Designing a nanobody against 6-carboxy-5,6,7,8-tetrahydropterin synthase

The target is 6-carboxy-5,6,7,8-tetrahydropterin synthase: MYELEKIFHFEAAHSLKHHDGKCQNIHGHSYVLHVVIRSKDLQTSGPKVNMIMDFQDVNNIVKPMIQKYLDHHFLNETLQSDSTTVEFVCKWIFDYLDPLIAGLYAITLYETASAKATYIRH

The starting nanobody, numbered sequentially along its chain, is: QLQLVESGGGLVQAGGSMRLSCAASGSVDGALMGWHRQAPGKQRELVAAIVGGSTEYDDSVKGRFTISRDNTKNTVYLQMNSLKVEDTAVYYCARHEFGRTGGKIYWGQGTQVTVSS

Predicted structure:
Amino acid sequence: MYELEKIFHFEAAHSLKHHDGKCQNIHGHSYVLHVVIRSKDLQTSGPKVNMIMDFQDVNNIVKPMIQKYLDHHFLNETLQSDSTTVEFVCKWIFDYLDPLIAGLYAITLYETASAKATYIRH
Amino acid sequence: QLQLVESGGGLVQAGGSMRLSCAASGSVDGALMGWHRQAPGKQRELVAAIVGGSTEYDDSVKGRFTISRDNTKNTVYLQMNSLKVEDTAVYYCARHEFGRTGGKIYWGQGTQVTVSS
């Protein structure tokens, strides 16, 4: 079993409108996104032989999603939720990428240096 | 040091309009900027925010207030239309920092807005 991982960064604002503390107010984070792909097989021929997936192809799928929905956006608006927790955003990203990336295994999203959520294919 | 200076407040009749300005000592391009207000005896609350090309408003001001910015002047504006007495407050400009440890908020000194009936 092979595993491929690509790391991305974005900044976004949100609020947790149902929260009973400071997160109820608008605030921003510098997020770190890990996209994890697994496969038993490598490509057997062509210009991408011995790859699961070219990192540039991963970039061409993930970066437009980041630009359109995440980076420098209000996540409550673009993700259509009053409660854009790191878990919710993480699963949203997984669900978006799942039909686009064969072998998508997991999404990890860091909201701070010490706090993350992971959504794993079951 | 980042400095934020509000101006444009004052006395206005209900139903009137007013524009607040927030001059920043640094670039506002791409920044998460906001206007907050604090009425007497109440907590400071977000009124409007802007990041990139996106804006967000408190429900009480949607359709009446507009946040905007001028990147060439490093200035953020709040256009307030159809003002109500309950809009009376001190209005603060804020910059919300992005960061891996959560955001700091830098505040201006505030400008008084008084809406008379």
């Amino acid at each position: 079993m092979y595993e491929l991982e690509k790391i991305f960064h974005f900044e976004a604002a949100h609020s947790l409108k149902h929260h009973d503390g400071k997160c109820q107010n608008i605030h921003g984070h510098s997020y770190v996104l890990h996209v994890v792909i697994r496969s038993k097989d490598l490509q057997t021929s062509g210009p991408k032989v011995n790859m699961i997936m070219d990192f540039q192809d991963v970039n061409n799928i993930v970066k437009p999603m980041i630009q359109k929905y995440l980076d420098h956006h209000f996540l409550n608006e673009t993700l259509q939720s009053d409660s854009t927790t790191v878990e919710f955003v993480c699963k949203w990203i997984f669900d978006y990428l799942d039909p686009l990336i064969a072998g998508l295994y997991a999404i990890t999203l860091y909201e701070t240096a010490s706090a993350k959520a992971t959504y794993i294919r079951h | 040091q980042l400095q934020l200076v509000e101006s444009g407040g004052g006395l206005v009749q209900a139903g009137g309009s007013m524009r607040l300005s927030c001059a920043a000592s640094g670039s506002v391009d791409g920044a998460l900027m906001g206007w907050h207000r604090q009425a007497p005896g109440k907590q400071r609350e977000l009124v409007a925010a802007i990041v990139g090309g996106s804006t967000e408003y408190d429900d009480s001001v949607k359709g009446r207030f507009t946040i905007s910015r001028d990147n060439t002047k490093n200035t953020v504006y709040l256009q307030m239309n159809s003002l109500k007495v309950e809009d009376t407050a001190v209005y603060y400009c804020a910059r919300h920092e992005f960061g891996r440890t959560g955001g700091k908020i830098y505040w201006g000194q505030g400008t008084q807005v008084t809406v008379s009936s």

All structures and binding outcomes here are computed predictions, not experimental measurements.

Would the starting design, our first parent, bind better or worse after p.Leu32Tyr and p.Gly102Asn? Worse, the prediction says. Binder Leu32, in CDR1, rests against target Ala13, Ile26 and Phe74, while binder Gly102, in CDR3, has no steady partner. Tyrosine may be too bulky for that hydrophobic patch, but the variant has no reliable pose to check.

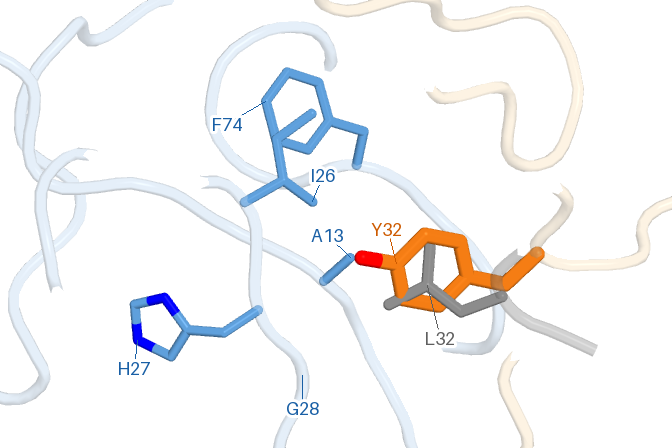
The p.Leu32Tyr replacement, old side chain gray and new orange, with target Ala13, Ile26 and Phe74 in blue. Here and below, any dashes link polar atoms that lie close in one sampled model; the discussion ignores those that don't recur across predictions.

True or false: would p.Phe98Met with p.Gly102Glu favor binding? True, as modelled, and this variant becomes the parent. In CDR3, Phe98 lies against target Glu11, Ala12, Gly28 and His29; the flexible methionine keeps Glu11 and Gly28. Binder Glu102 adds a hydrogen bond to target His29. Either replacement could supply the gain.

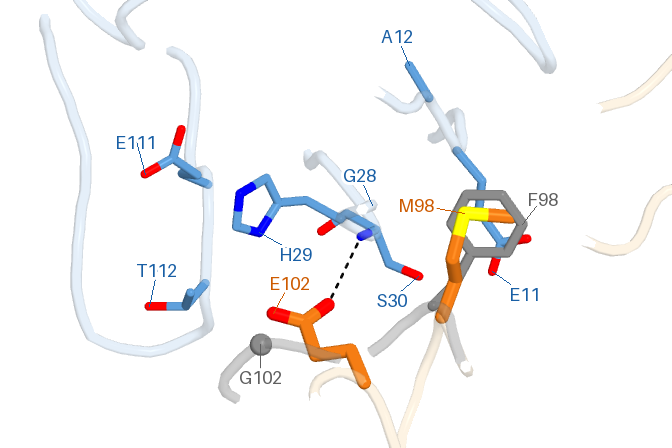
The replacements p.Phe98Met and p.Gly102Glu, with target Glu11, Ala12, Gly28 and His29.

Do p.Gly30Pro and p.Gly53Leu make a better binder? No, it is predicted to be about the same, so the parent stays. Proline trades the backbone hydrogen bond from binder Gly30 to target His72 for packing on that histidine. Binder position 53, in CDR2, only grazes His72 either way.

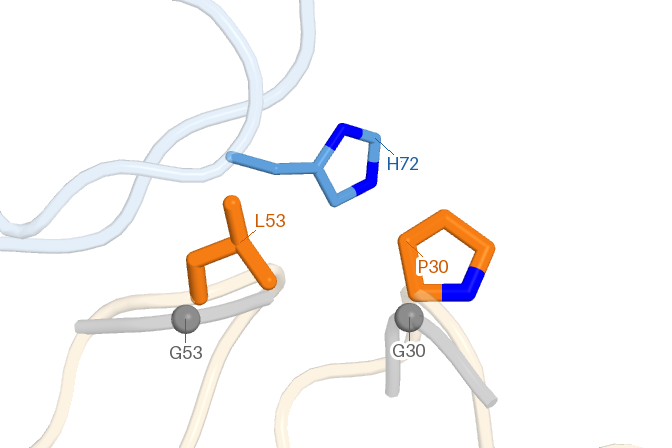
The replacements p.Gly30Pro and p.Gly53Leu, with target His72.

Which way do p.Ile50Val and p.Val51Thr shift affinity? Downward, in the prediction. In the parent's CDR2, Ile50 hardly reaches target Phe74, whereas Val51 sits against target His72, His73 and Phe74. Threonine would put a hydroxyl among those rings, perhaps without a partner, but the variant cannot be placed reliably and neither replacement is isolated.

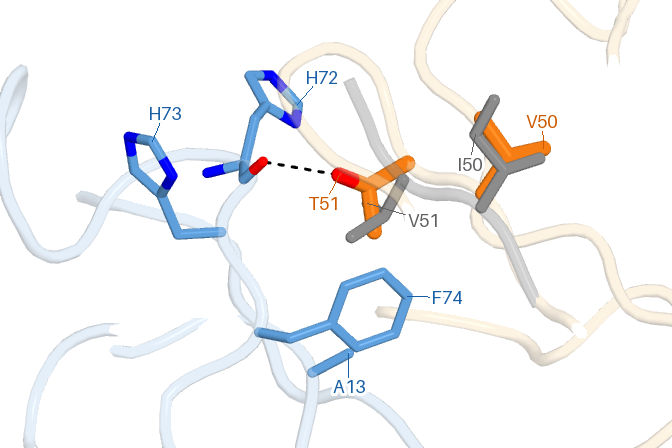
The replacements p.Val51Thr and p.Ile50Val, with target Ala13, His72, His73 and Phe74.

Would the nanobody bind better or worse after p.Glu56Ile? Better, as computed, and the replacement is kept. In CDR2, Glu56 forms a salt bridge with target Lys17 and touches Ile26 and Phe74, but lies near the target's negative Glu77. Isoleucine gives up the bridge and packs against Ile26, Phe74 and Glu77, while binder Ser54 gains a hydrogen bond to the target's His72 backbone. Relief from charge repulsion, with a more hydrophobic contact, probably outweighs the lost bridge.

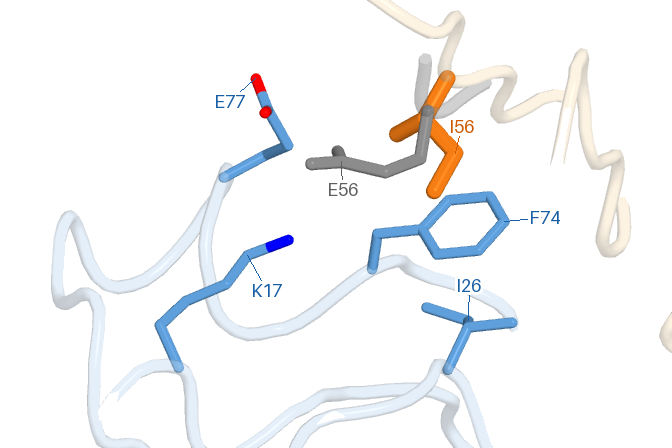
The p.Glu56Ile replacement, with target Lys17, Ile26, Phe74 and Glu77.

True or false: would p.Leu32Val with p.Met98Tyr favor binding? False; the pair is expected to disfavor it. The shorter binder Val32 touches target Ile26 instead of Ala13, His27 and Phe74. Binder Tyr98 keeps methionine's contacts and adds target Ala12, Ala13 and His72. Despite some gains elsewhere, the binder loses the Gly30 hydrogen bond and the packing of Leu46 and Ala49. The extra contacts may come at the expense of the surrounding fit.

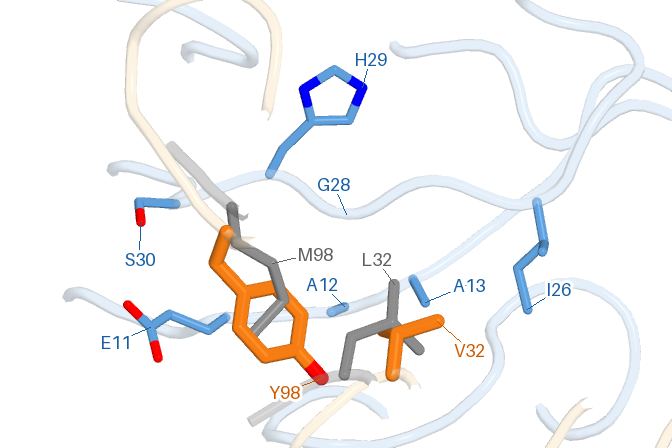
The replacements p.Met98Tyr and p.Leu32Val, with target Glu11, Ala13, Ile26 and His29.

Does p.Met98Phe alone make a better binder? No, a worse one by prediction. The ring keeps methionine's contacts with target Glu11, Gly28 and His29 and adds Ala12. However, binder Leu32 and Ala49 exchange target Phe74 for Ile26, and binder Ser54 loses its bond to target His72. This isolates a preference for methionine, perhaps because a flexible chain lets the rest of the interface settle.

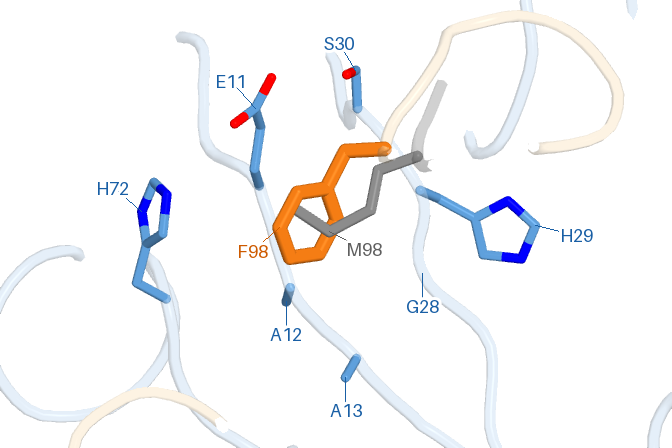
The p.Met98Phe replacement, with target Glu11, Ala12, Gly28 and His29.

In which direction does p.Ile56Asp move affinity? Sharply downward, the prediction suggests. Binder Ile56 rests on target Ile26, Phe74 and Glu77, and no dependable pose emerges with aspartate. It plausibly restores the repulsion with Glu77 while offering even less packing surface than glutamate.

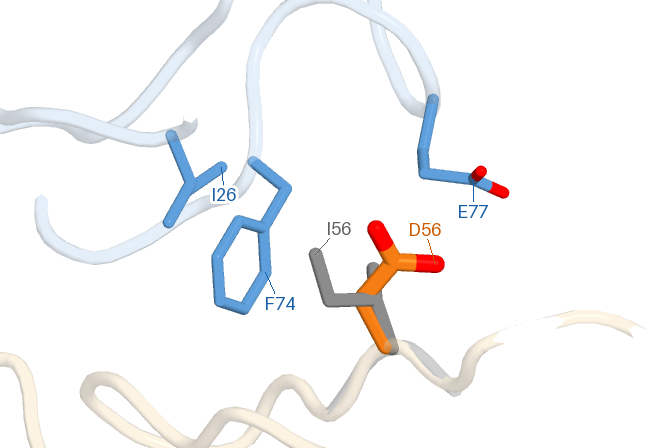
The p.Ile56Asp variant laid onto the parent's pose, with target Ile26, Phe74 and Glu77.

Would binding be better or worse after p.Gly30Lys and p.His96Phe? Better, as modelled, and both carry forward. Binder Lys30 packs against target His72 in place of glycine's backbone hydrogen bond. In CDR3, Phe96 rests on target Ile26, which histidine only brushes. Binder Gly99 also gains a backbone hydrogen bond with target Ser30, and binder Arg100 meets target Ser30 and Val32. Added nonpolar packing may explain the gain, though the credit cannot be divided.

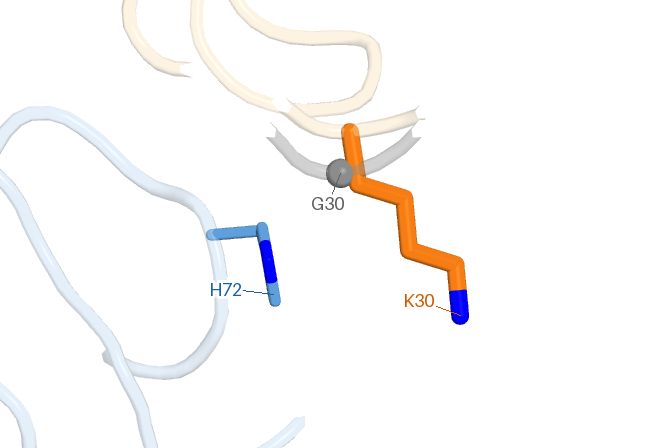
The p.Gly30Lys replacement, with target His72.

True or false: would p.Gly53Glu with p.Thr101Gln favor binding? True, in the prediction, making this the parent. Neither binder position touches the target steadily, before or after. Elsewhere, binder Met98 gains packing and Glu102 a hydrogen bond, both with target His29. Binder Gly99 changes how it bonds to target Ser30, and binder Arg100 loses its packing. These mixed, indirect changes do not clearly explain the result.

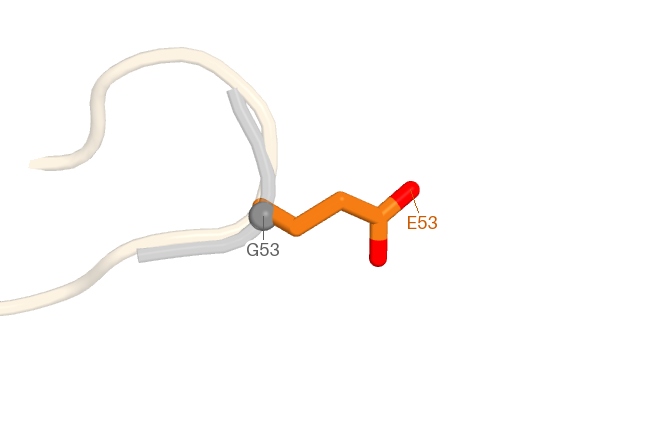
The p.Gly53Glu replacement, with no target residue close enough to draw.

Do p.Leu32Phe and p.Ile50Met improve the binder? No, it is predicted to be far worse. Binder Phe32 keeps leucine's contacts with target Ala13, His27 and Phe74 and adds Ile26 and Gly28, while binder position 50 still only skims Phe74. Binder Gly99 and Arg100 gain contacts, but Met98 and Glu102 lose interactions with target His29, and Ser54 its bond to target His72. The larger ring may wedge these apart, although Met50 could contribute.

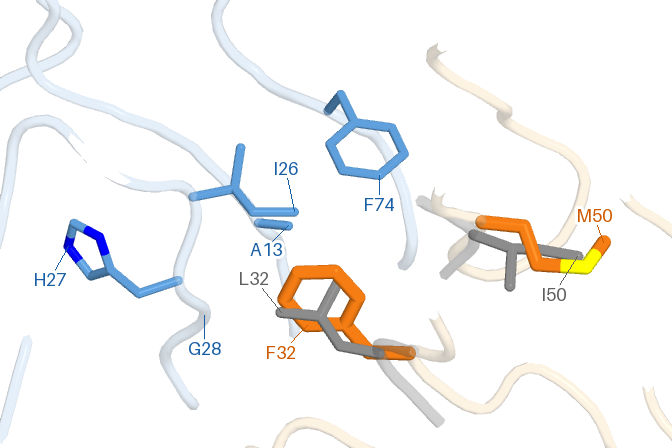
The replacements p.Leu32Phe and p.Ile50Met, with target Ala13, Ile26, His27, Gly28 and Phe74.

Which way do p.Leu32Asp and p.Phe96Val shift affinity? Steeply downward, as computed. In the parent, these positions cover target Ala13, His27, Phe74 and Ile26. The variant adopts a different pose, where binder Asp32 forms a salt bridge with target Lys68 and hydrogen bonds to target Tyr69 and Tyr96, and binder Val96 touches that last tyrosine. A charge and a smaller side chain probably suit the original hydrophobic patch poorly.

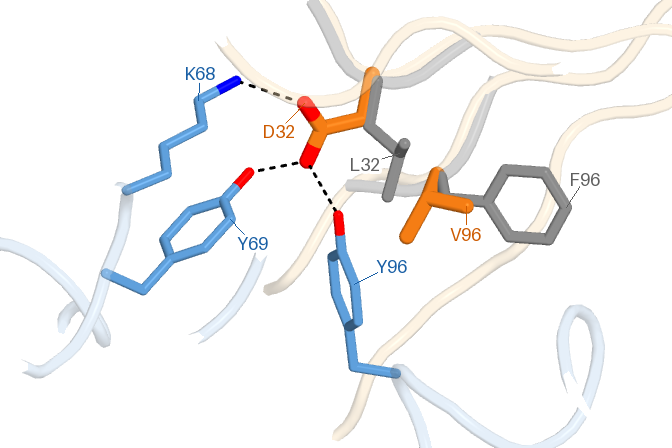
The replacements p.Leu32Asp and p.Phe96Val, with the parent laid onto the variant's pose beside target Lys68, Tyr69 and Tyr96.

Would the nanobody bind better or worse after p.Lys30Ser and p.Ile50Tyr? Far worse, by prediction, with no trustworthy pose. In the parent, Lys30 leans on target His72 and Ile50 scarcely meets target Phe74. Serine may sacrifice packing and tyrosine may distort CDR2, but the contacts cannot settle this.

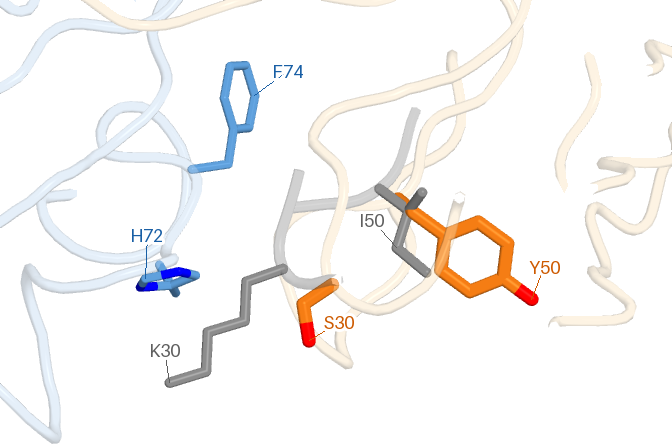
The replacements p.Lys30Ser and p.Ile50Tyr, with target His72 and Phe74.

True or false: would p.Leu32Thr with p.Gly99Gln favor binding? False; the pair is expected to disfavor it strongly. The parent's Leu32 nestles against target Ala13, His27 and Phe74, and its Gly99 backbone bonds to target Ser30. Threonine is shorter and more polar than leucine, and glutamine allows fewer backbone shapes than glycine. Either could matter, but the variant's placement is uncertain.

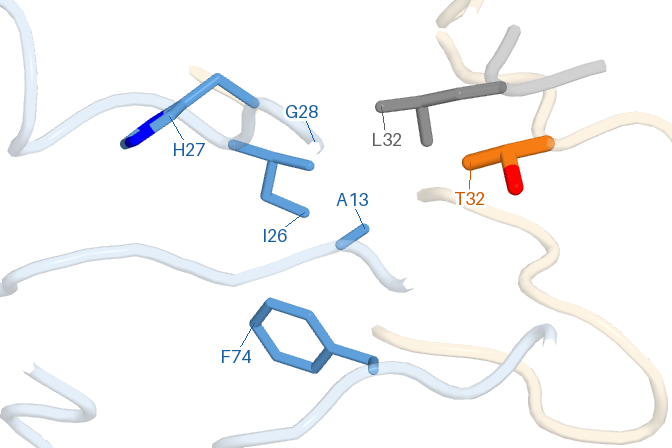
The p.Leu32Thr replacement, with target Ala13, His27 and Phe74.

Does p.Val51His make a better binder? No, a much worse one, as modelled. Binder Val51 contacts target His72, His73 and Phe74; histidine exchanges His73 for Ala12, and the pose shifts. Binder Leu32 leaves target His27, and the hydrogen bonds from binder Ser54 to target His72 and binder Glu102 to target His29 disappear. The site seems to need a compact, nonpolar side chain, which also fits the threonine variant.

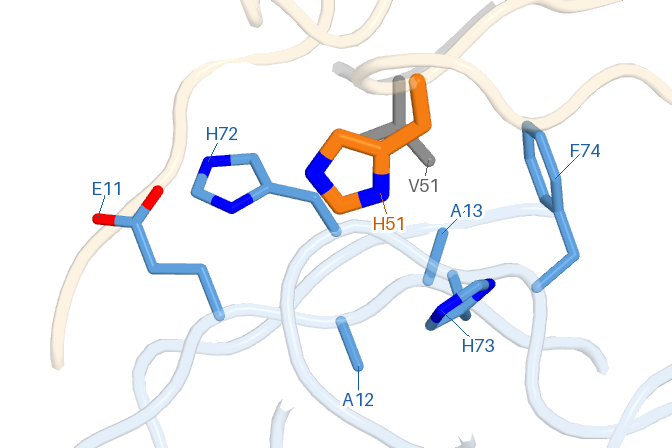
The p.Val51His replacement, with target Ala12, His72, His73 and Phe74.

In which direction do p.Ile56Glu and p.Met98Phe move affinity? Downward, the prediction says, so the parent stays. Binder Glu56 keeps isoleucine's contacts and regains target Ile26 and the Lys17 salt bridge, but again sits near the negative Glu77. Binder Phe98 adds target Ala12. The pose shifts, bringing binder Arg100 to target Ala113 while breaking the same Ser54 and Glu102 hydrogen bonds. This agrees with the single replacements at both positions.

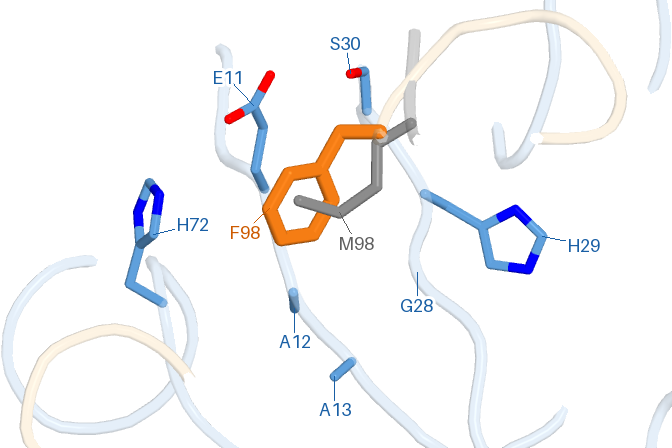
The p.Met98Phe replacement, with target Glu11, Ala12, Gly28 and His29.

The best design carries p.Gly30Lys, p.Gly53Glu, p.Glu56Ile, p.His96Phe, p.Phe98Met, p.Thr101Gln and p.Gly102Glu. It is predicted to bind far better than the start, with a confidently modelled interface.

Its sequence is: QLQLVESGGGLVQAGGSMRLSCAASGSVDKALMGWHRQAPGKQRELVAAIVGESTIYDDSVKGRFTISRDNTKNTVYLQMNSLKVEDTAVYYCARFEMGRQEGKIYWGQGTQVTVSS

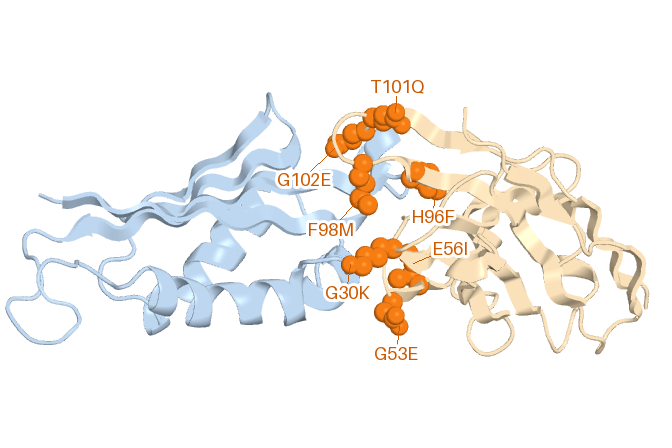
The final complex, target pale blue and binder pale orange, with side chains that differ from the start as orange spheres.

The predictions favor a binder that covers target Phe74 and Ile26 with well-sized hydrophobic side chains: Leu32, Ala49, Val51 and Ile56 on the former, Leu46 and Phe96 on the latter. Around that core, binder Lys30 packs against target His72, and flexible Met98 lies along target Glu11, Gly28 and His29. Hydrogen bonds run from binder Ser54 to target His72 and His73, from Gly99 to target Ser30, and from Glu102 to target His29.

The clearest preferences, each isolated by a single replacement, are isoleucine over an acid at binder position 56, methionine over phenylalanine at 98, and valine over histidine at 51. The predictions also favor leaving binder Leu32 and Ile50 alone, although that evidence comes only from paired replacements. They disfavor adding bulk or a salt bridge at the cost of the surrounding packing and hydrogen bonds.